User: The target is the major tail protein.

Target sequence: MAKTATPMGAEPIGTTSASGSFSGKTRYFPIKSAEGTSIFYGDFVKLVTAGGVVTVAKDTGTATLTPVGIFLGCTYTDPNTKQTTFAQSYNTSIAADDINAIVLDDPNVEFRMQADGAVAKGKIGSNIAVVQTAGSTDIGRSKNALDASTAATTNTLPIRILGFVESGESTAGDAFTDLIVKFNAGMHSYDKPLGI

Starting binder: SHYLIMTLKRMIRTLEEDRDLPKHARWVKRQLNRFLRDFPNNAYVQRKSKVIIKDINEGAKVDDIIVMLQYVLMYAEQ

Here is the predicted structure of the unmutated complex.
């Protein structure tokens, strides 16, 4: 089967937990009116303070990343149609006062992301950087991936490798497999002792 | 960079249309070496160009090379 690059950002594991008590917690955070950077389902977001107001914006970090969580979509009143809108992505420059991001902000969330190359099986427990790519407005999904060539023990890298998504025809270490990952210790915003 | 994007597209199209990687390897590696010279401050392009050259030299499958080039292209187009 021909391979095609299909990065889709961070896909949380257990976002549909049957118990409703799985570790993935969501919170609503405002996005500032007319925020200029689009945010797609599966992107990382960070807390931003401006004028005494805390909002979220896309976290564009690669080898360093301090997100508050994974973006799952947003709601707002569309300023042109006046209709309540739910969208899988925040599409730049929406001038509305009620934009709410739905953020999975559990610092212990496990998620999968595609690697942009081969990550050796022995890299389980190592850390890895993120590749930031603008998402797809057509399907509302992130195009972020893991930077395979950065996999290392380096303690400042933002993502910890827990394992590989296995299939019957794919093994750990094959190029472009999805990795099972979490935020590395101290990289999630809630894990930092310095507040925002 | 327009040059980076167009060269990546040309490499991808060439390998997709004629899947004989050894036939195209010298030309592809020449383009990647030019990326190393011309984009010294682009860490991602630097790392991936080196990996792709190494993988070509080690007999990687044409599909893996195409997908790695697609990742670099996606990065460059943002």
């Amino acid at each position: 089967m021909a391979k095609t690059a299909t990065p889709m950002g961070a896909e949380p594991i257990g976002t549909t937990s049957a118990s409703g008590s799985f570790s993935g917690k969501t919170r609503y955070f405002p996005i500032k009116s007319a925020e200029g950077t689009s945010i797609f389902y599966g992107d990382f977001v960070k807390l931003v303070t401006a004028g005494g107001v805390v909002t979220v914006a896309k976290d564009t970090g690669t080898a360093t990343l301090t997100p508050v969580g994974i973006f799952l979509g947003c709601t707002y009143t569309d300023p042109n149609t006046k209709q309540t809108t739910f969208a899988q992505s925040y599409n730049t420059s929406i001038a509305a006062d009620d934009i709410n991001a739905i953020v999975l902000d559990d610092p212990n969330v496990e998620f999968r992301m595609q690697a942009d190359g081969a990550v050796a099986k022995g890299k389980i427990g190592s850390n890895i950087a993120v590749v930031q790519t603008a998402g797809s407005t057509d399907i509302g999904r992130s195009k972020n991936a893991l930077d395979a060539s950065t996999a290392a023990t380096t303690n400042t890298l933002p993502i910890r490798i827990l394992g590989f998504v296995e299939s019957g025809e794919s093994t750990a270490g094959d190029a472009f497999t999805d990795l099972i990952v979490k935020f590395n210790a101290g990289m999630h915003s809630y894990d930092k002792p310095l507040g925002i | 960079s327009h040059y980076l994007i167009m060269t990546l597209k040309r490499m991808i199209r060439t390998l997709e249309e004629d899947r004989d990687l050894p036939k195209h390897a010298r030309w592809v590696k020449r383009q990647l070496n030019r990326f190393l010279r011309d984009f010294p401050n682009n860490a991602y392009v630097q790392r991936k160009s080196k990996v792709i050259i190494k993988d070509i030299n080690e007999g990687a499958k044409v599909d893996d090379i195409i997908v790695m080039l697609q990742y670099v292209l996606m990065y460059a187009e943002q």

All structures and binding changes here are computational predictions, not experimental observations.

The first mutant is D64E, in the binder's fourth helix, where D64 rests against the target's F176. What happens to binding?

Reply: Binding probably deteriorates. E64 only grazes F176. Glutamate keeps the charge but is longer, and the extra reach may carry it out of position. The starting binder remains the parent sequence.

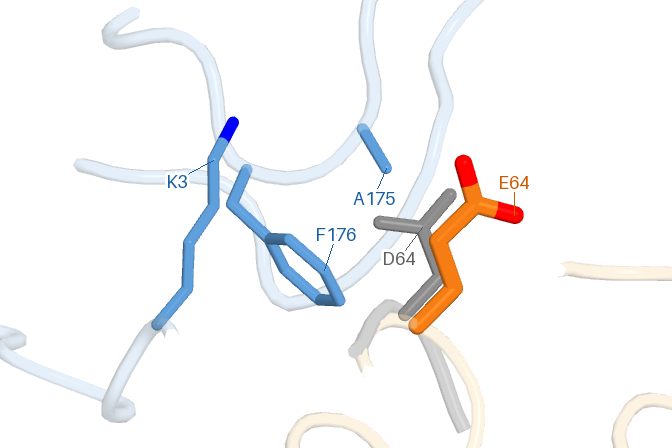
D64E near the target's K3, A175 and F176, with the old side chain gray, the new one orange and target residues blue. Only one of the repeated predictions is pictured each time, with dashes for its possible hydrogen bonds; some don't hold up in repeat predictions, and the text doesn't count them.

User: Y71, in the same helix, lies against the target's A5, P7, D116, A145 and F176 and hydrogen-bonds to Q114. Would Y71W make the binder better?

Reply: Probably not; it looks worse. W71 touches the same residues but loses the hydrogen bond. The binder's V67 also leaves the target's K3, and Q70 loses its bond to the A5 backbone. The larger ring may be nudging the helix away, so the tyrosine stays.

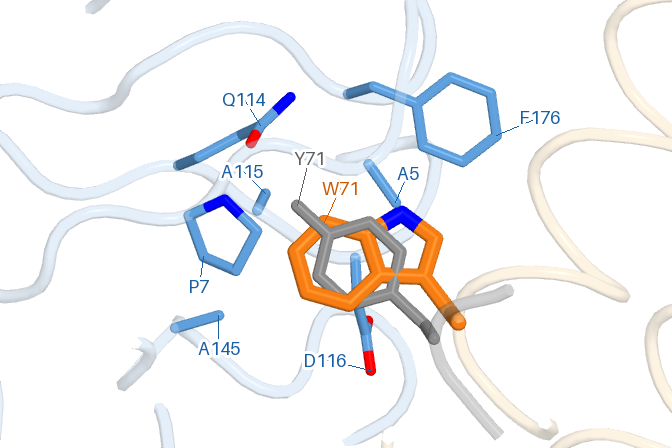
Y71W among the target's A5, P7, Q114, D116, A145 and F176.

User: The binder's D63 only brushes the target's first residues, M1, A2 and K3. Does D63I render the binder less effective?

Reply: Yes, it is predicted to be less effective, and no reliable bound arrangement emerges. Such faint contacts don't explain the loss, though a negative charge may be useful near K3 and the target's amino terminus. The swap is dropped.

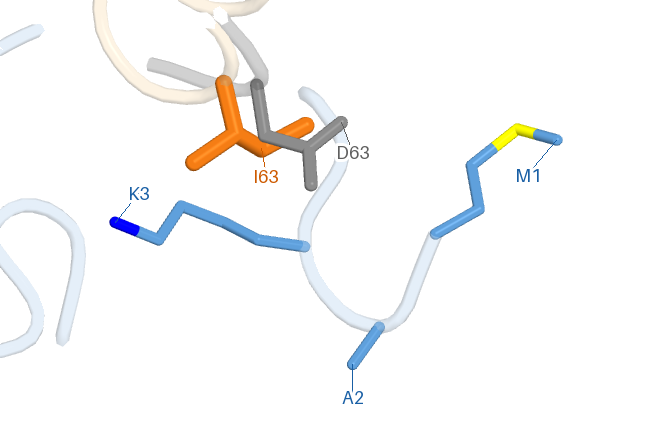
D63I beside the target's M1, A2 and K3.

User: In the binder's third helix, Y44 hydrogen-bonds to the target's D116 and leans on V131 and D147. Should Y44K be considered a downgrade from the parent sequence?

Reply: Yes, a large predicted downgrade, with no dependable placement on the target. Lysine might seem suited to the two aspartates, but the binder's R47 and K48 already pair with them. A flexible charged chain probably cannot replace a ring that covers V131 while presenting a hydroxyl to D116. Y44 stays.

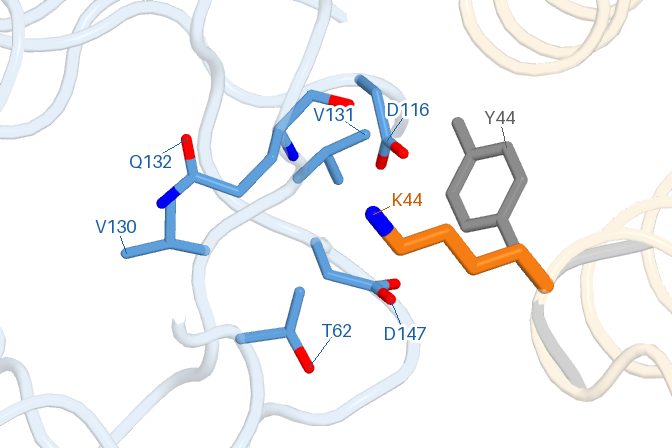
Y44K overlaid on the parent's pose, near the target's D116, V131 and D147.

User: What happens to binding with Y71I, which replaces the ring lying between the target's A5, P7, D116, A145 and F176?

Reply: Binding probably deteriorates sharply, and the mutant's position on the target is uncertain. Isoleucine is hydrophobic, but short and branched, so it likely cannot span the space that a flat ring fills. The parent sequence is unchanged.

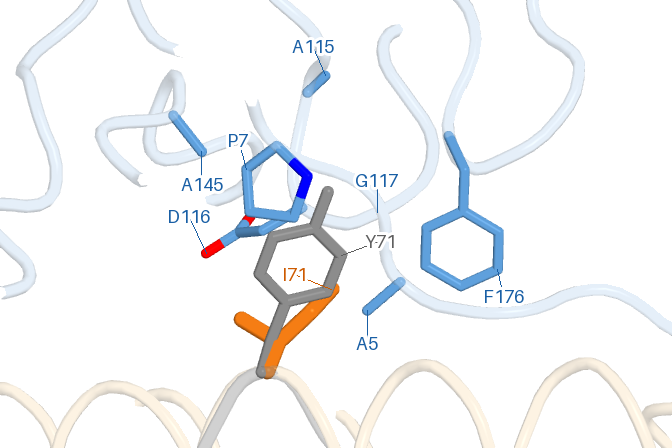
Y71I overlaid on the parent's pose, with the target's A5, P7, D116, A145 and F176.

User: Y71F removes only the hydroxyl, which bonds to the target's Q114. Would that make the binder better?

Reply: Probably, yes. F71 keeps the contacts with A5, P7, D116, A145 and F176, and now simply rests against Q114. Burying a hydroxyl means stripping away its water, and the hydrogen bond may not have repaid that cost. This mutant becomes the parent sequence.

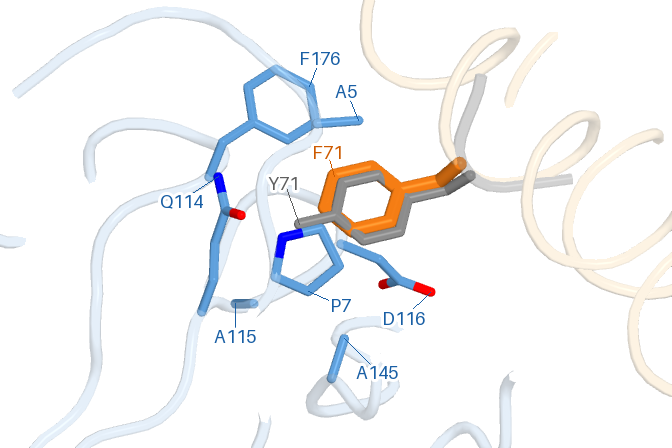
Y71F among the target's A5, P7, Q114, D116, A145 and F176.

User: Does F71N, which puts a small amide in place of that ring beside the target's P7 and Q114, render the binder less effective?

Reply: Yes, far less effective by prediction, and no convincing complex forms. Asparagine probably leaves much of the site empty and brings a polar group up to the nonpolar A5, P7 and A145. F71 stays.

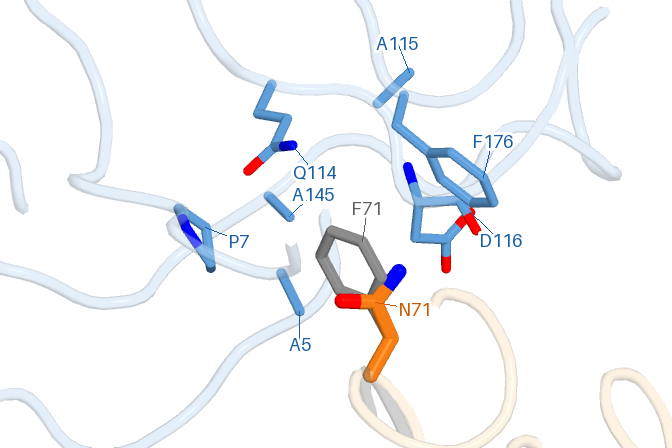
F71N overlaid on the parent's pose, near the target's A5, P7, Q114 and A145.

User: F71Q offers a longer amide to the same target residues, including Q114 and D116. Is that a downgrade from the parent sequence?

Reply: Yes, a steep predicted downgrade, again without a trustworthy bound structure. Extra length apparently cannot make up for losing a broad nonpolar face, even with polar partners nearby. The swap is discarded.

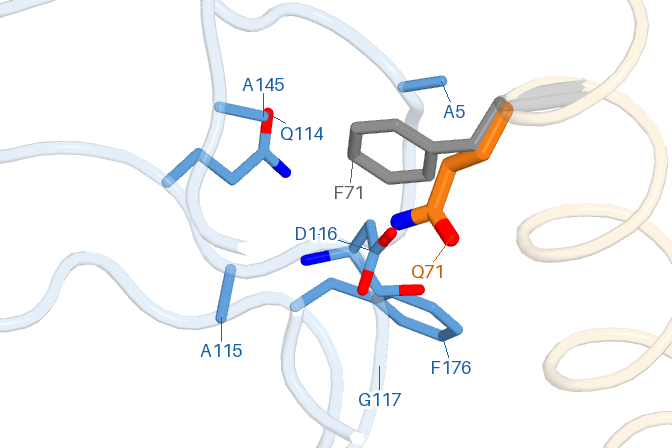
F71Q overlaid on the parent's pose, near the target's A5, Q114, D116 and F176.

User: One helical turn away, the binder's V67 touches the target's K3, T4, A5 and F176. What happens to binding with V67Y?

Reply: Binding probably improves. Y67 retains K3, T4 and A5, reaches Q114, D116, G117 and T177, and hydrogen-bonds to the A115 backbone. Elsewhere, the binder's K48 settles against D116, Q70 against A5 and F71 against A115, while positions 64, 67, 68 and 71 all let go of F176. Tyrosine seems to bridge the target's amino-terminal stretch and the loop around D116, outweighing that loss. The parent sequence now carries V67Y/Y71F.

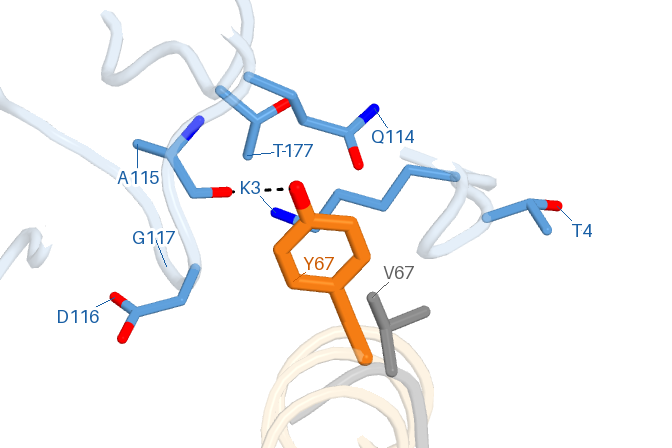
V67Y with the target's K3, T4, Q114, A115, D116, G117 and T177.

User: F71 now sits against the target's A5, P7, Q114, A115, D116 and A145. Would F71L make the binder better?

Reply: Probably not; it looks much worse, and the prediction cannot place it with confidence. Leucine's failure alongside isoleucine's suggests that hydrophobicity alone is insufficient and that the site needs the size and flatness of a phenyl ring. F71 is kept.

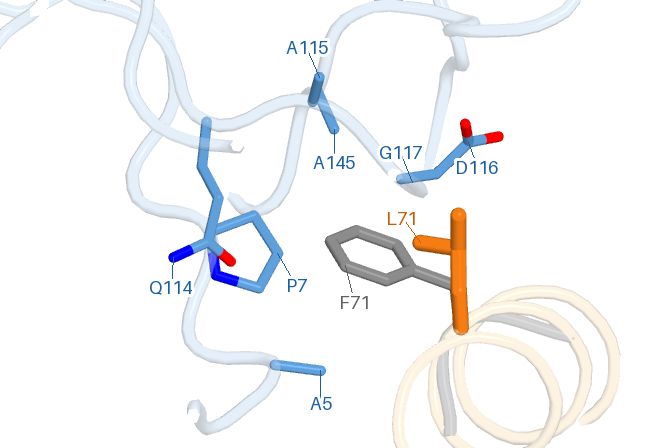
F71L overlaid on the parent's pose, with the target's A5, P7, Q114, A115, D116 and A145.

User: The binder's Y44 now lies against the target's D116 and V131, still hydrogen-bonded to D116. Does Y44H render the binder less effective?

Reply: Yes, it is expected to be much less effective. H44 keeps only V131. The binder's Y75 picks up a bond to D116, but K48 loses its bond to S149, Q78 loses one to the Q132 backbone, and M74 leaves A5. Histidine is probably too short to serve both V131 and D116, so Y44 remains.

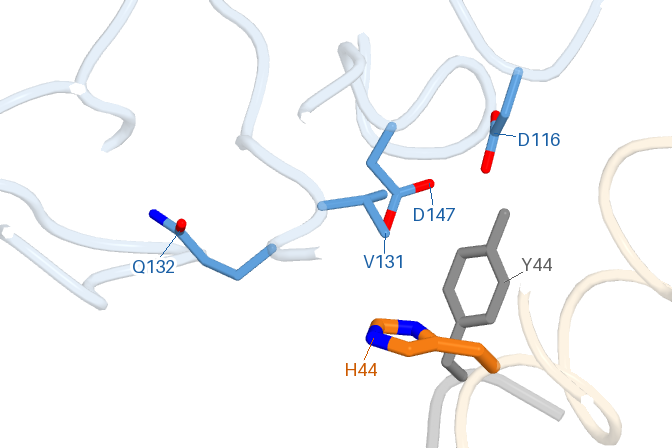
Y44H near the target's D116, V131, Q132 and D147.

User: Q70, in the binder's fourth helix, touches the target's A5 and hydrogen-bonds to its backbone. Should Q70V count as a downgrade?

Reply: No, it is predicted to be essentially a lateral move. V70 still touches A5 without the hydrogen bond, and the binder's M74 loses contact with A5. That bond seems to contribute little, perhaps because water can satisfy the backbone equally well. With no gain, Q70 stays.

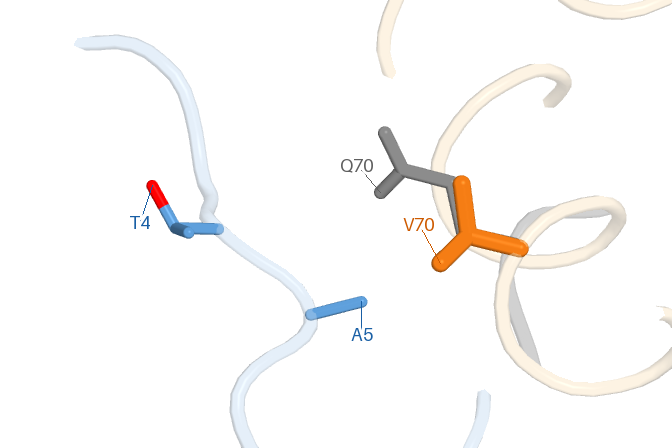
Q70V beside the target's T4 and A5.

User: Farther along that helix, M74 contacts the target's A5, P7 and K143. What happens to binding with M74I?

Reply: Binding probably improves. I74 keeps A5 and P7 but gives up K143, and the binder's Q78 loses its bond to the Q132 backbone. These contacts don't explain the gain, though a compact, stiffer side chain may fit against alanine and proline with less loss of freedom. M74I joins the parent sequence.

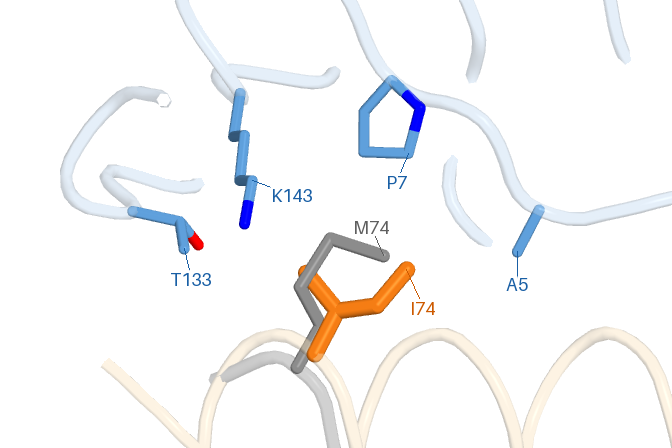
M74I with the target's A5, P7, T133 and K143.

User: The binder's M68, also in the fourth helix, now only skims the target's D116 and G117. Would M68K make the binder better?

Reply: Probably not; it looks unchanged. K68 rests on G117 but forms no salt bridge with D116, and the binder's K48 loses some of its close contact with that aspartate. The position seems peripheral enough to tolerate a charge without profiting from it. M68 is retained.

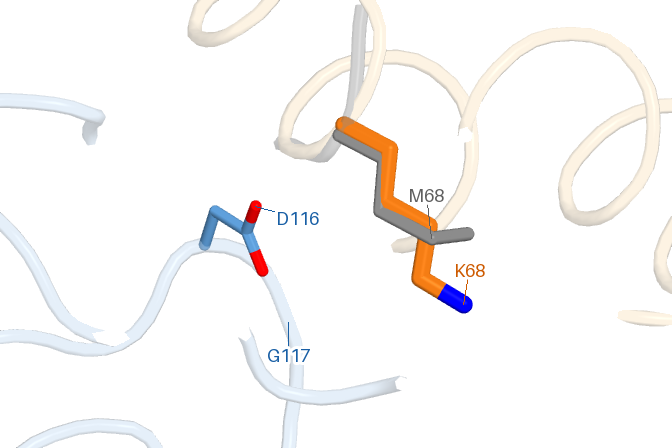
M68K beside the target's D116 and G117.

User: Does Q70H, replacing the glutamine that touches the target's A5 and bonds to its backbone, render the binder less effective?

Reply: No; it is predicted to be about equally effective. Like valine, histidine keeps the contact with A5 and loses the hydrogen bond, which again suggests that the bond is dispensable. The parent sequence keeps Q70.

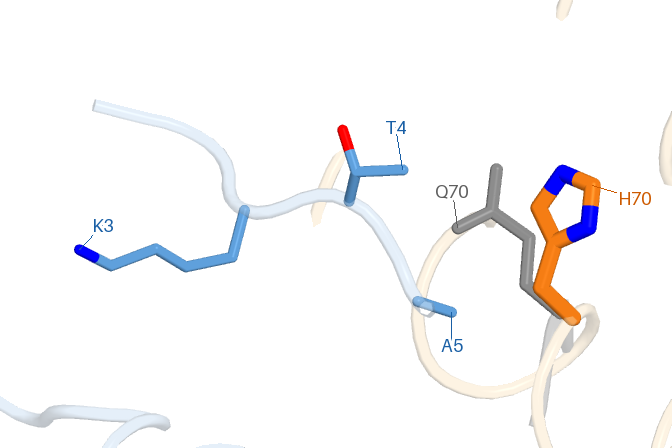
Q70H near the target's K3, T4 and A5.

User: In the current parent sequence, Y67 touches the target's K3, T4, A5, Q114, D116, G117 and T177, and hydrogen-bonds to both Q114 and the A115 backbone. Is Y67S a downgrade?

Reply: Yes, a major predicted downgrade. S67 is left with only a hydrogen bond to the K3 backbone. Serine has a hydroxyl too, but presumably needs the ring's reach to deliver it to Q114 and A115, and it covers little surface. Y67 stays.

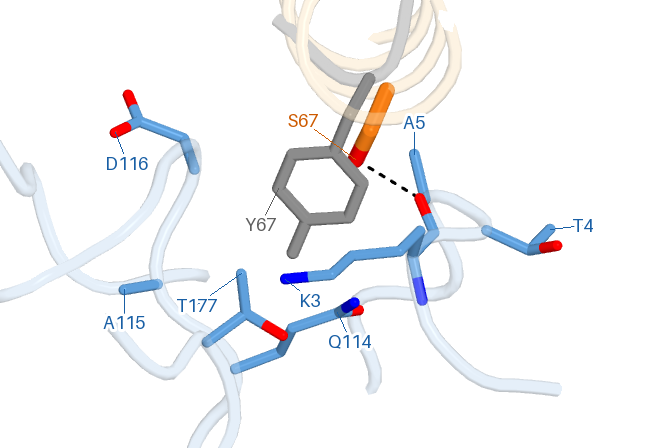
Y67S with the target's K3, T4, A5, Q114, A115, D116 and T177.

User: Which design is best overall?

Reply: The binder carrying V67Y/Y71F/M74I. It is predicted to bind far better than the starting design, and its interface is modelled with confidence.

Its sequence is: SHYLIMTLKRMIRTLEEDRDLPKHARWVKRQLNRFLRDFPNNAYVQRKSKVIIKDINEGAKVDDIIYMLQFVLIYAEQ

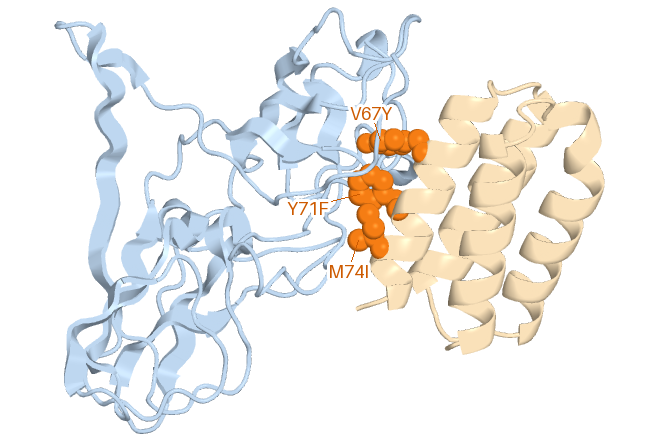
The whole final complex, with the target pale blue, the binder pale orange and the side chains changed by V67Y/Y71F/M74I as orange spheres.

User: What does this target want from a binder?

Reply: The predictions favor a well-fitted set of side chains laid across a surface made mostly of loops. Binder position 71 does best with phenylalanine, between the target's A5, P7, Q114, A115, D116 and A145. Position 67 favors tyrosine, long enough to run from K3 to the Q114 and A115 hydrogen-bond partners. Position 74 prefers isoleucine to methionine against A5 and P7, and position 44 favors tyrosine, covering V131 and bonding to D116.

Around these, the binder's R47 pairs with the target's D147, K48 with D116 and D147, and D64 with K3, although R47 and K48 are never varied. Positions 68 and 70 tolerate the swaps tried without any predicted gain.

The predictions argue against aliphatic, amide or oversized side chains at 71, serine at 67, lysine or histidine at 44, and isoleucine in place of D63. Glutamate at 64 also fares worse, though it is tried only in the starting binder. Matching each side chain's shape and reach to its site appears to matter more than keeping every hydrogen bond.